The binder covers an exposed strand edge, with its neighboring helices and loops, on a STAS/SEC14 domain-containing protein from Hymenobacter. The sequence shown may be just one domain of that protein.

Target: MSPTHHYFSNAVGSVDYVPADGYLYLHWSGVPMTGPEFRALYIHAHNLLRRYPLRGILADHRAMPAAPAPADRDWLLNTWLPAVLADTHFARYAVVPTLEPAHRLHTPAVAKQLQRAITAAFFEDIPPAVDWLLAEPTGPAST

Starting minibinder, 63 residues: MKGEVYFEAKNKKGFLALIAFFISMFPKGDPKKIYKRLKKYMKEKDGKYYLRLNKKELEEVLN

The binder's first strand pairs with the target's Ala120 and Phe122, while its first helix lies against Pro97, Arg104 and Phe122. Every change is in the binder, and residues numbered above 63 belong to the target. Each variant is made from and compared with the reference, the best design so far. All structures and effects on binding are computed estimates, untested by experiment.

What is the effect of F21Y on binding?

Prediction: Positive. Phe21, in the first helix, rests against the target's Pro97 and Phe122. Tyrosine keeps these contacts and reaches Arg104, while the binder's Met25 gains contact with His106. A ring tipped with a hydroxyl plausibly suits this border between nonpolar and polar surface. F21Y is carried forward.

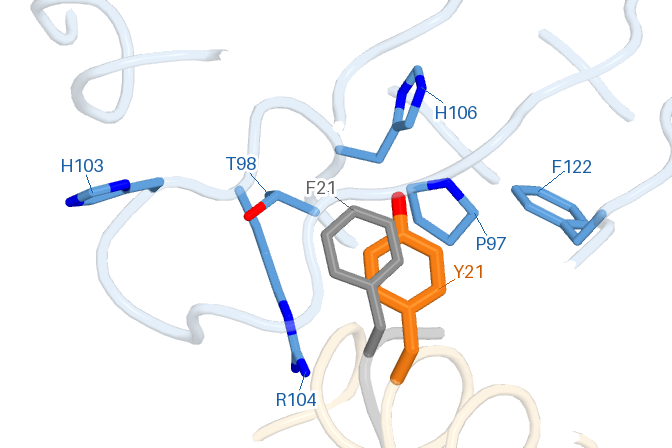
F21Y near Pro97, Arg104, His106 and Phe122, with the old side chain gray, the new one orange and target residues blue. Throughout, dashed lines are the polar contacts of just the one model drawn; only those that persist from model to model count as bonds in the text.

Does E8S reduce the binder's hold on the target?

Prediction: Yes, the hold is reduced. Like glutamate, serine in this first-strand position makes a backbone hydrogen bond with the target's Phe122 and touches Phe123. Elsewhere, Met25 loses His106 and Pro27 loses Pro108. The shorter side chain may cover Phe123 less fully, though the local contacts do not show why it fares worse.

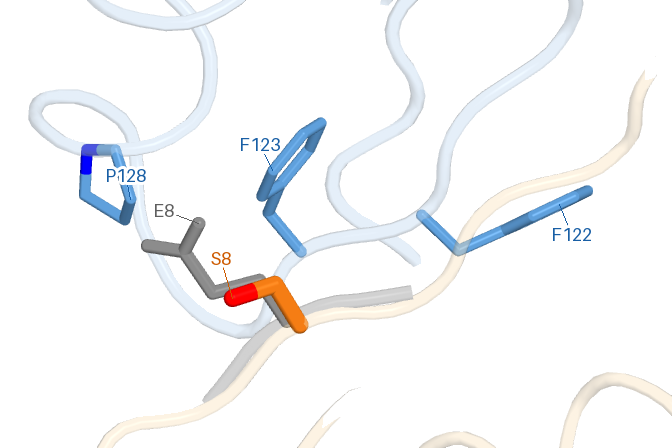
E8S beside the target's Phe122, Phe123 and Pro128.

Would one expect the L18M variant to bind less well than the reference?

Prediction: Yes, weaker binding is expected. Either side chain extends from the first helix to the target's Pro97, Phe122 and Phe123. However, Gly3 and Leu58 lose their contacts with Gln115, and Met25 loses His106. Branched leucine may seat the helix more firmly than flexible methionine.

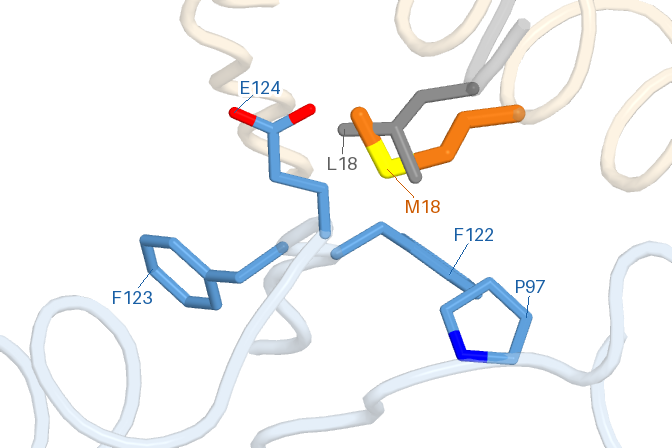
L18M among the target's Pro97, Phe122 and Phe123.

Does Y6F compromise recognition of the target?

Prediction: Yes, recognition is compromised. Tyr6, in the first strand, forms backbone hydrogen bonds with the target's Ala120 and Phe122 and lies against Ala121, Phe123 and Trp132. Phenylalanine preserves all of this, although Gly3 loses its bond to Gln115 and Met25 picks up Val110. The hydroxyl appears to matter, but no partner for it is evident.

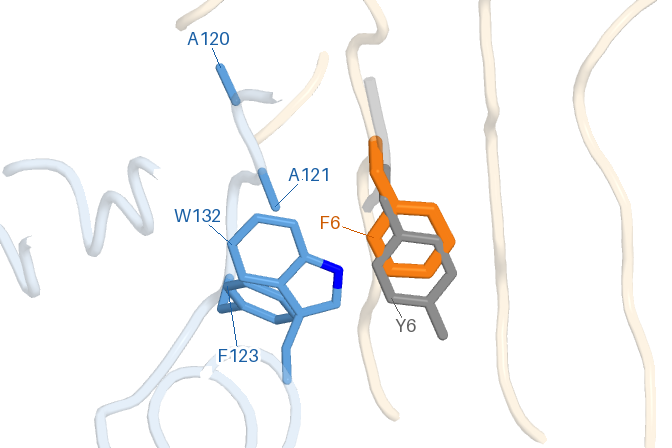
Y6F beside the target's Ala121, Phe123 and Trp132.

Is binding enhanced by Y6R?

Prediction: No, it is greatly diminished. Arginine maintains the strand pairing but gives up the target's Phe123. Met1 and Gly3 lose hydrogen bonds to Thr119 and Gln115, and Met25 loses His106. A flexible, charged side chain is probably a poor substitute for a ring on this nonpolar patch.

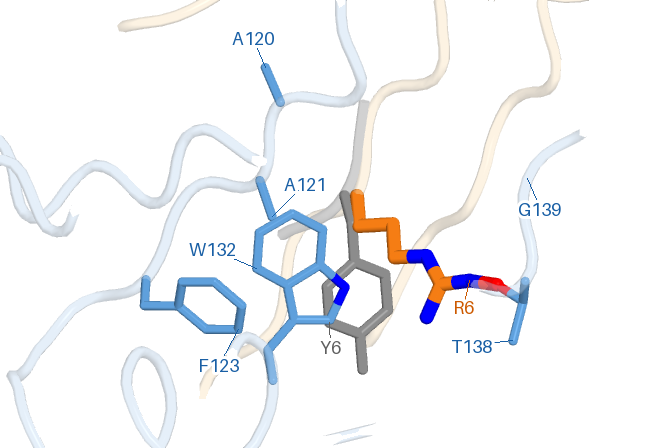
Y6R near the target's Ala121, Phe123 and Trp132.

Does Y6I leave binding unchanged?

Prediction: No, binding drops sharply. Isoleucine keeps the backbone bonds and still meets the target's Ala121 and Trp132, but no longer Phe123. It is nonpolar and well suited to strands, so those qualities alone seem insufficient here.

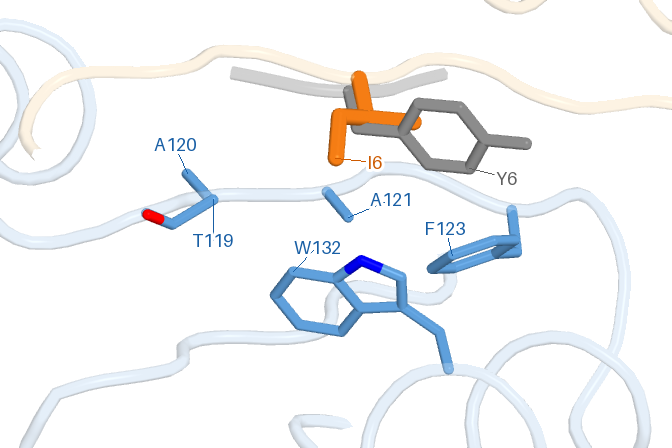
Y6I near the target's Ala121, Phe123 and Trp132.

How does G3Q affect binding?

Prediction: Neutral. Gly3, in the opening loop, makes backbone hydrogen bonds with the target's Gln115 and Ile118. Glutamine instead bonds to the backbone of Arg116 and rests on Arg116 and Ala117. Met1 loses Thr119 and Lys2 loses Ala117, so gains and losses may cancel. Glycine stays.

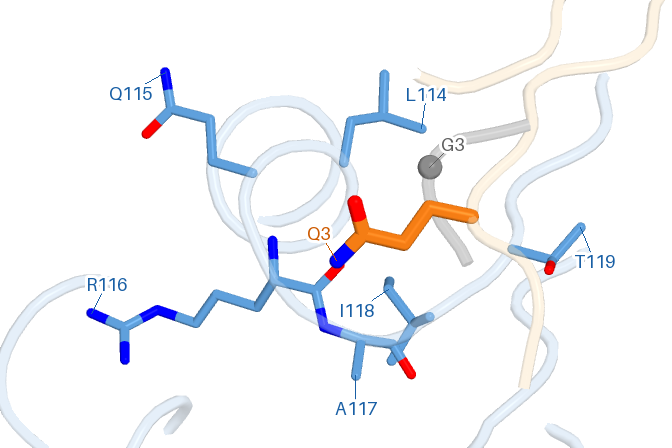
G3Q beside the target's Gln115, Arg116, Ala117 and Ile118.

Does K2P loosen the binder's hold?

Prediction: No, the hold becomes firmer. Lys2 leans on the target's Ala117, whereas proline in this model only grazes the stretch from Gln115 to Thr119. The contacts do not explain the gain. Proline may stiffen the opening loop, or removing a positive charge near the target's Arg116 may help. K2P joins the reference.

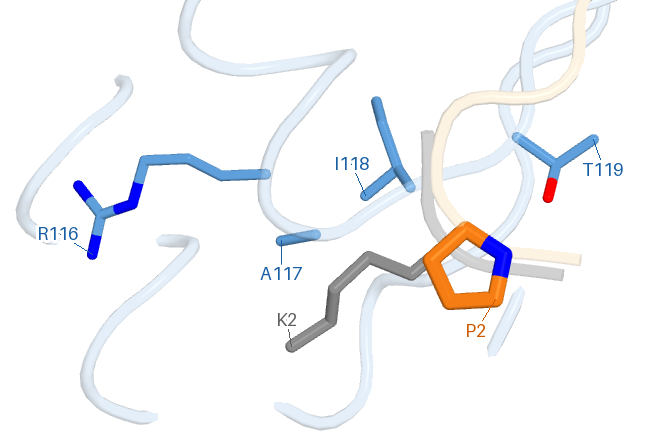
K2P near the target's Arg116, Ala117, Ile118 and Thr119.

Should the F7I variant bind less well than the reference?

Prediction: No, better binding is expected. Both side chains project from the first strand onto the target's Phe122. With isoleucine, Met25 gains contact with that ring and Leu18 loses it. A smaller, strand-favoring residue may let the helix settle more comfortably around Phe122. F7I is retained.

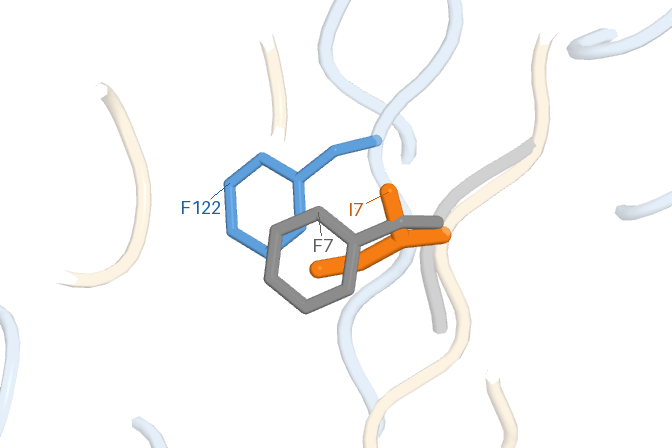
F7I against the target's Phe122.

Is recognition of the target impaired by N11M?

Prediction: Yes, severely. Asn11, in the loop after the first strand, only brushes the target's Glu124. With methionine, modeling finds no reliable bound arrangement, so there are no new contacts to interpret. Asparagine often supports tight turns, and may be shaping this loop.

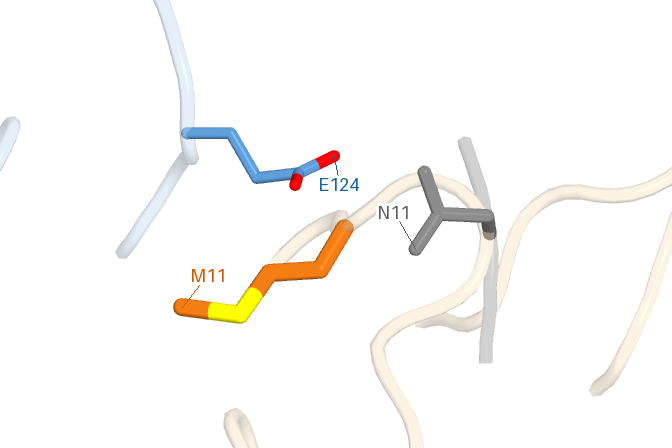
N11M near the target's Glu124, with the variant laid onto the earlier design's pose.

Does M25Q enhance binding?

Prediction: No, it is essentially unaltered. Met25, in the first helix, touches the target's His106, Ala111 and Phe122. Glutamine trades these for a hydrogen bond to Thr107, and Tyr21 loses His106. The polar bond may offset the lost packing. Methionine remains.

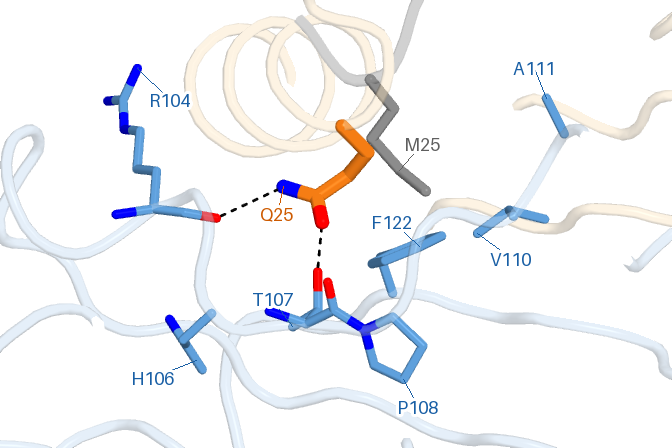
M25Q among the target's His106, Thr107, Ala111 and Phe122.

Is binding unchanged by E59D?

Prediction: Yes, about unchanged. Glu59, in the third helix, has no persistent contact with the target, and aspartate merely skims Gln115. Shortening a peripheral side chain while keeping its charge probably disturbs little. The change is not adopted.

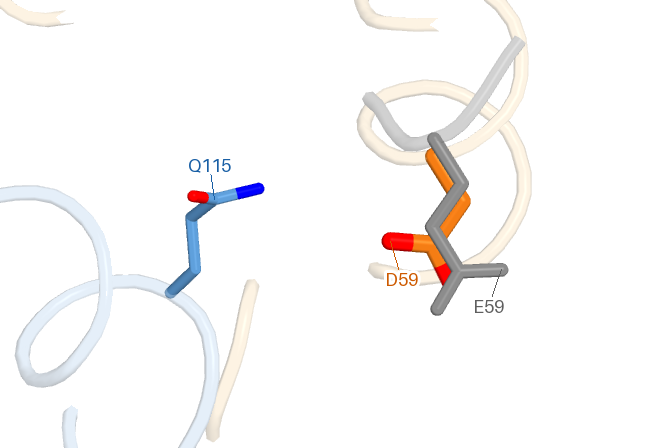
E59D near the target's Gln115.

What effect does Y6L have on binding?

Prediction: Strongly negative. Leucine retains tyrosine's backbone bonds and its contacts with the target's Ala121, Phe123 and Trp132, and Leu18 even gains Glu124. Loss of Phe123 therefore cannot explain every setback at this position. A flat aromatic ring probably fits the patch in a way that leucine, isoleucine and arginine cannot.

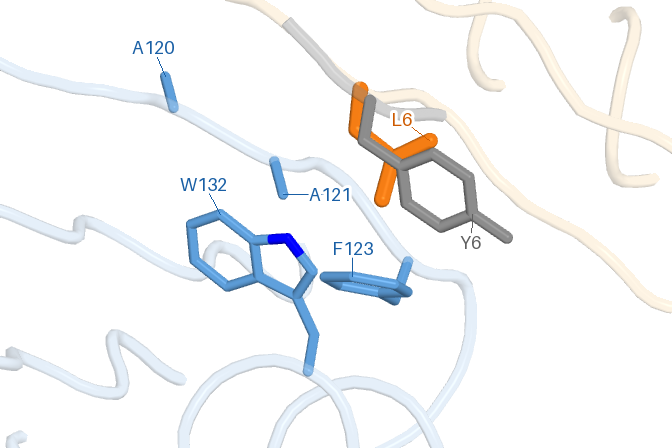
Y6L beside the target's Ala121, Phe123 and Trp132.

Does L58V weaken the hold on the target?

Prediction: No, the hold is much the same. Leucine and valine both reach from the third helix to the target's Gln115, suggesting that this outlying contact tolerates a smaller nonpolar group. Leu58 is kept.

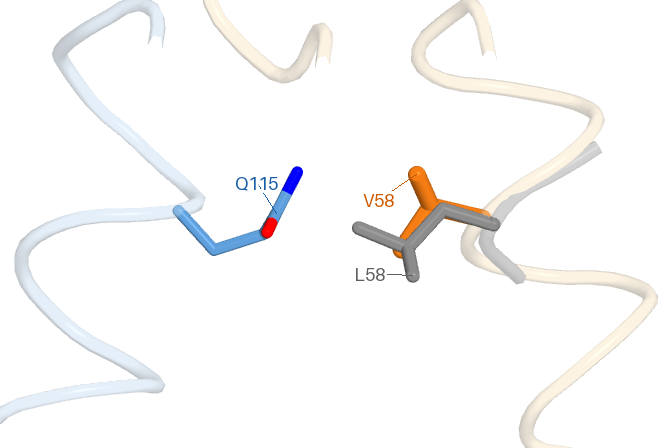
L58V against the target's Gln115.

Now that the reference includes K2P+F7I, would one expect Y6F to bind less well than it?

Prediction: Yes, weaker binding is again expected. Phenylalanine reproduces tyrosine's own contacts, while Tyr21 loses the target's His106 and Met25 loses Ala111. A penalty in both backgrounds supports a role for the hydroxyl. It is milder than with the nonaromatic replacements, which suggests the ring matters too.

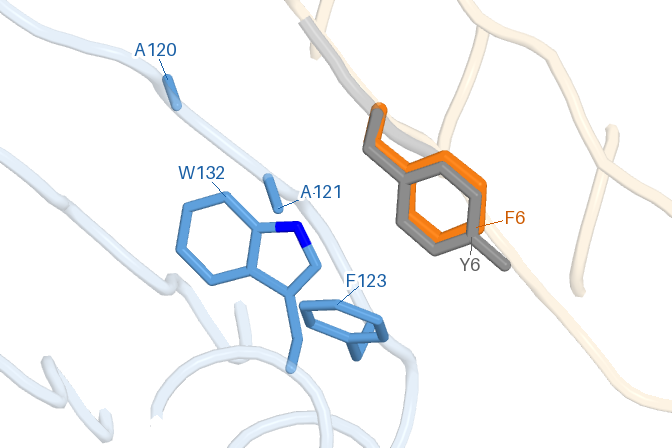
Y6F near the target's Ala120, Ala121, Phe123 and Trp132.

Does F22W compromise recognition?

Prediction: No, recognition is largely unaffected. From the first helix, either ring meets the target's Phe122. There seems to be room for tryptophan, but its extra bulk finds no new partner. Phe22 stays.

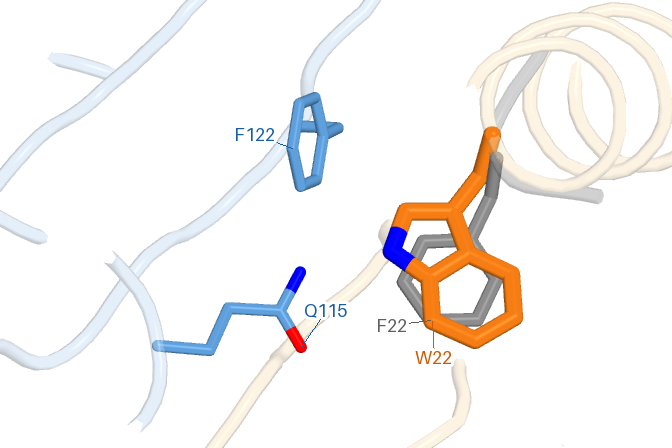
F22W near the target's Gln115 and Phe122.

Is binding improved by A9R?

Prediction: No, it is greatly diminished. Ala9, in the first strand, sits against the target's Glu124. Although arginine could in principle pair with that acid, the variant yields no dependable model of the complex. The long side chain may crowd the interface or disturb the binder's fold.

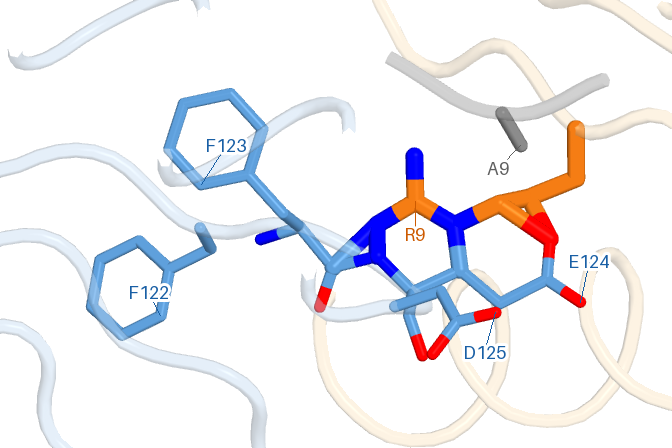
A9R near the target's Phe123, Glu124 and Asp125.

Does F26H leave binding as it is?

Prediction: Yes, roughly so. Phe26, in the loop after the first helix, rests on the target's Ala111. Histidine instead forms a hydrogen bond with Gln115, while Tyr21 loses His106. The exchange appears even, and phenylalanine is kept.

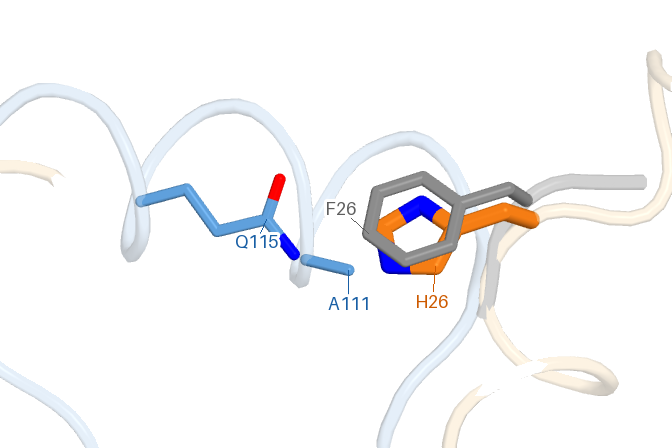
F26H beside the target's Ala111 and Gln115.

The best design overall carries K2P+F7I+F21Y. It is predicted to bind far better than the starting design, with a confidently modeled interface.

Final minibinder: MPGEVYIEAKNKKGFLALIAYFISMFPKGDPKKIYKRLKKYMKEKDGKYYLRLNKKELEEVLN

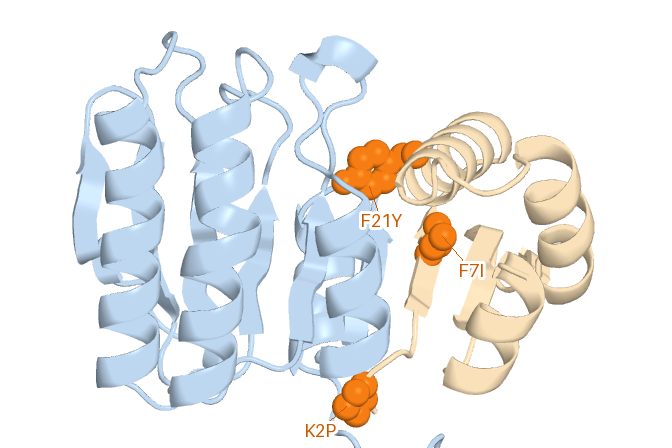
The whole final complex, with the target pale blue, the binder pale orange and the side chains that differ from the start as orange spheres.

The predictions favor a binder strand whose backbone pairs with the target's Ala120 and Phe122 through Glu4, Tyr6 and Glu8. Position 6 does best with tyrosine lying over Ala121, Phe123 and Trp132. Around the target's Phe122, they favor a largely nonpolar cluster: Val5, isoleucine rather than phenylalanine at 7, an aromatic ring at 22, and tyrosine at 21 reaching toward Arg104 and His106. Leucine at 18 covers Pro97 and Phe123, and proline is preferred to lysine at 2.

The margins look more forgiving. Positions 3, 25 and 26 each accept a polar side chain that supplies a hydrogen bond, and 58 and 59 tolerate shorter relatives, all without predicted gain. The models argue against serine at 8, methionine at 18 and phenylalanine at 6. They argue most strongly against nonaromatic residues at 6 and against replacing Ala9 with arginine or Asn11 with methionine near the target's Glu124.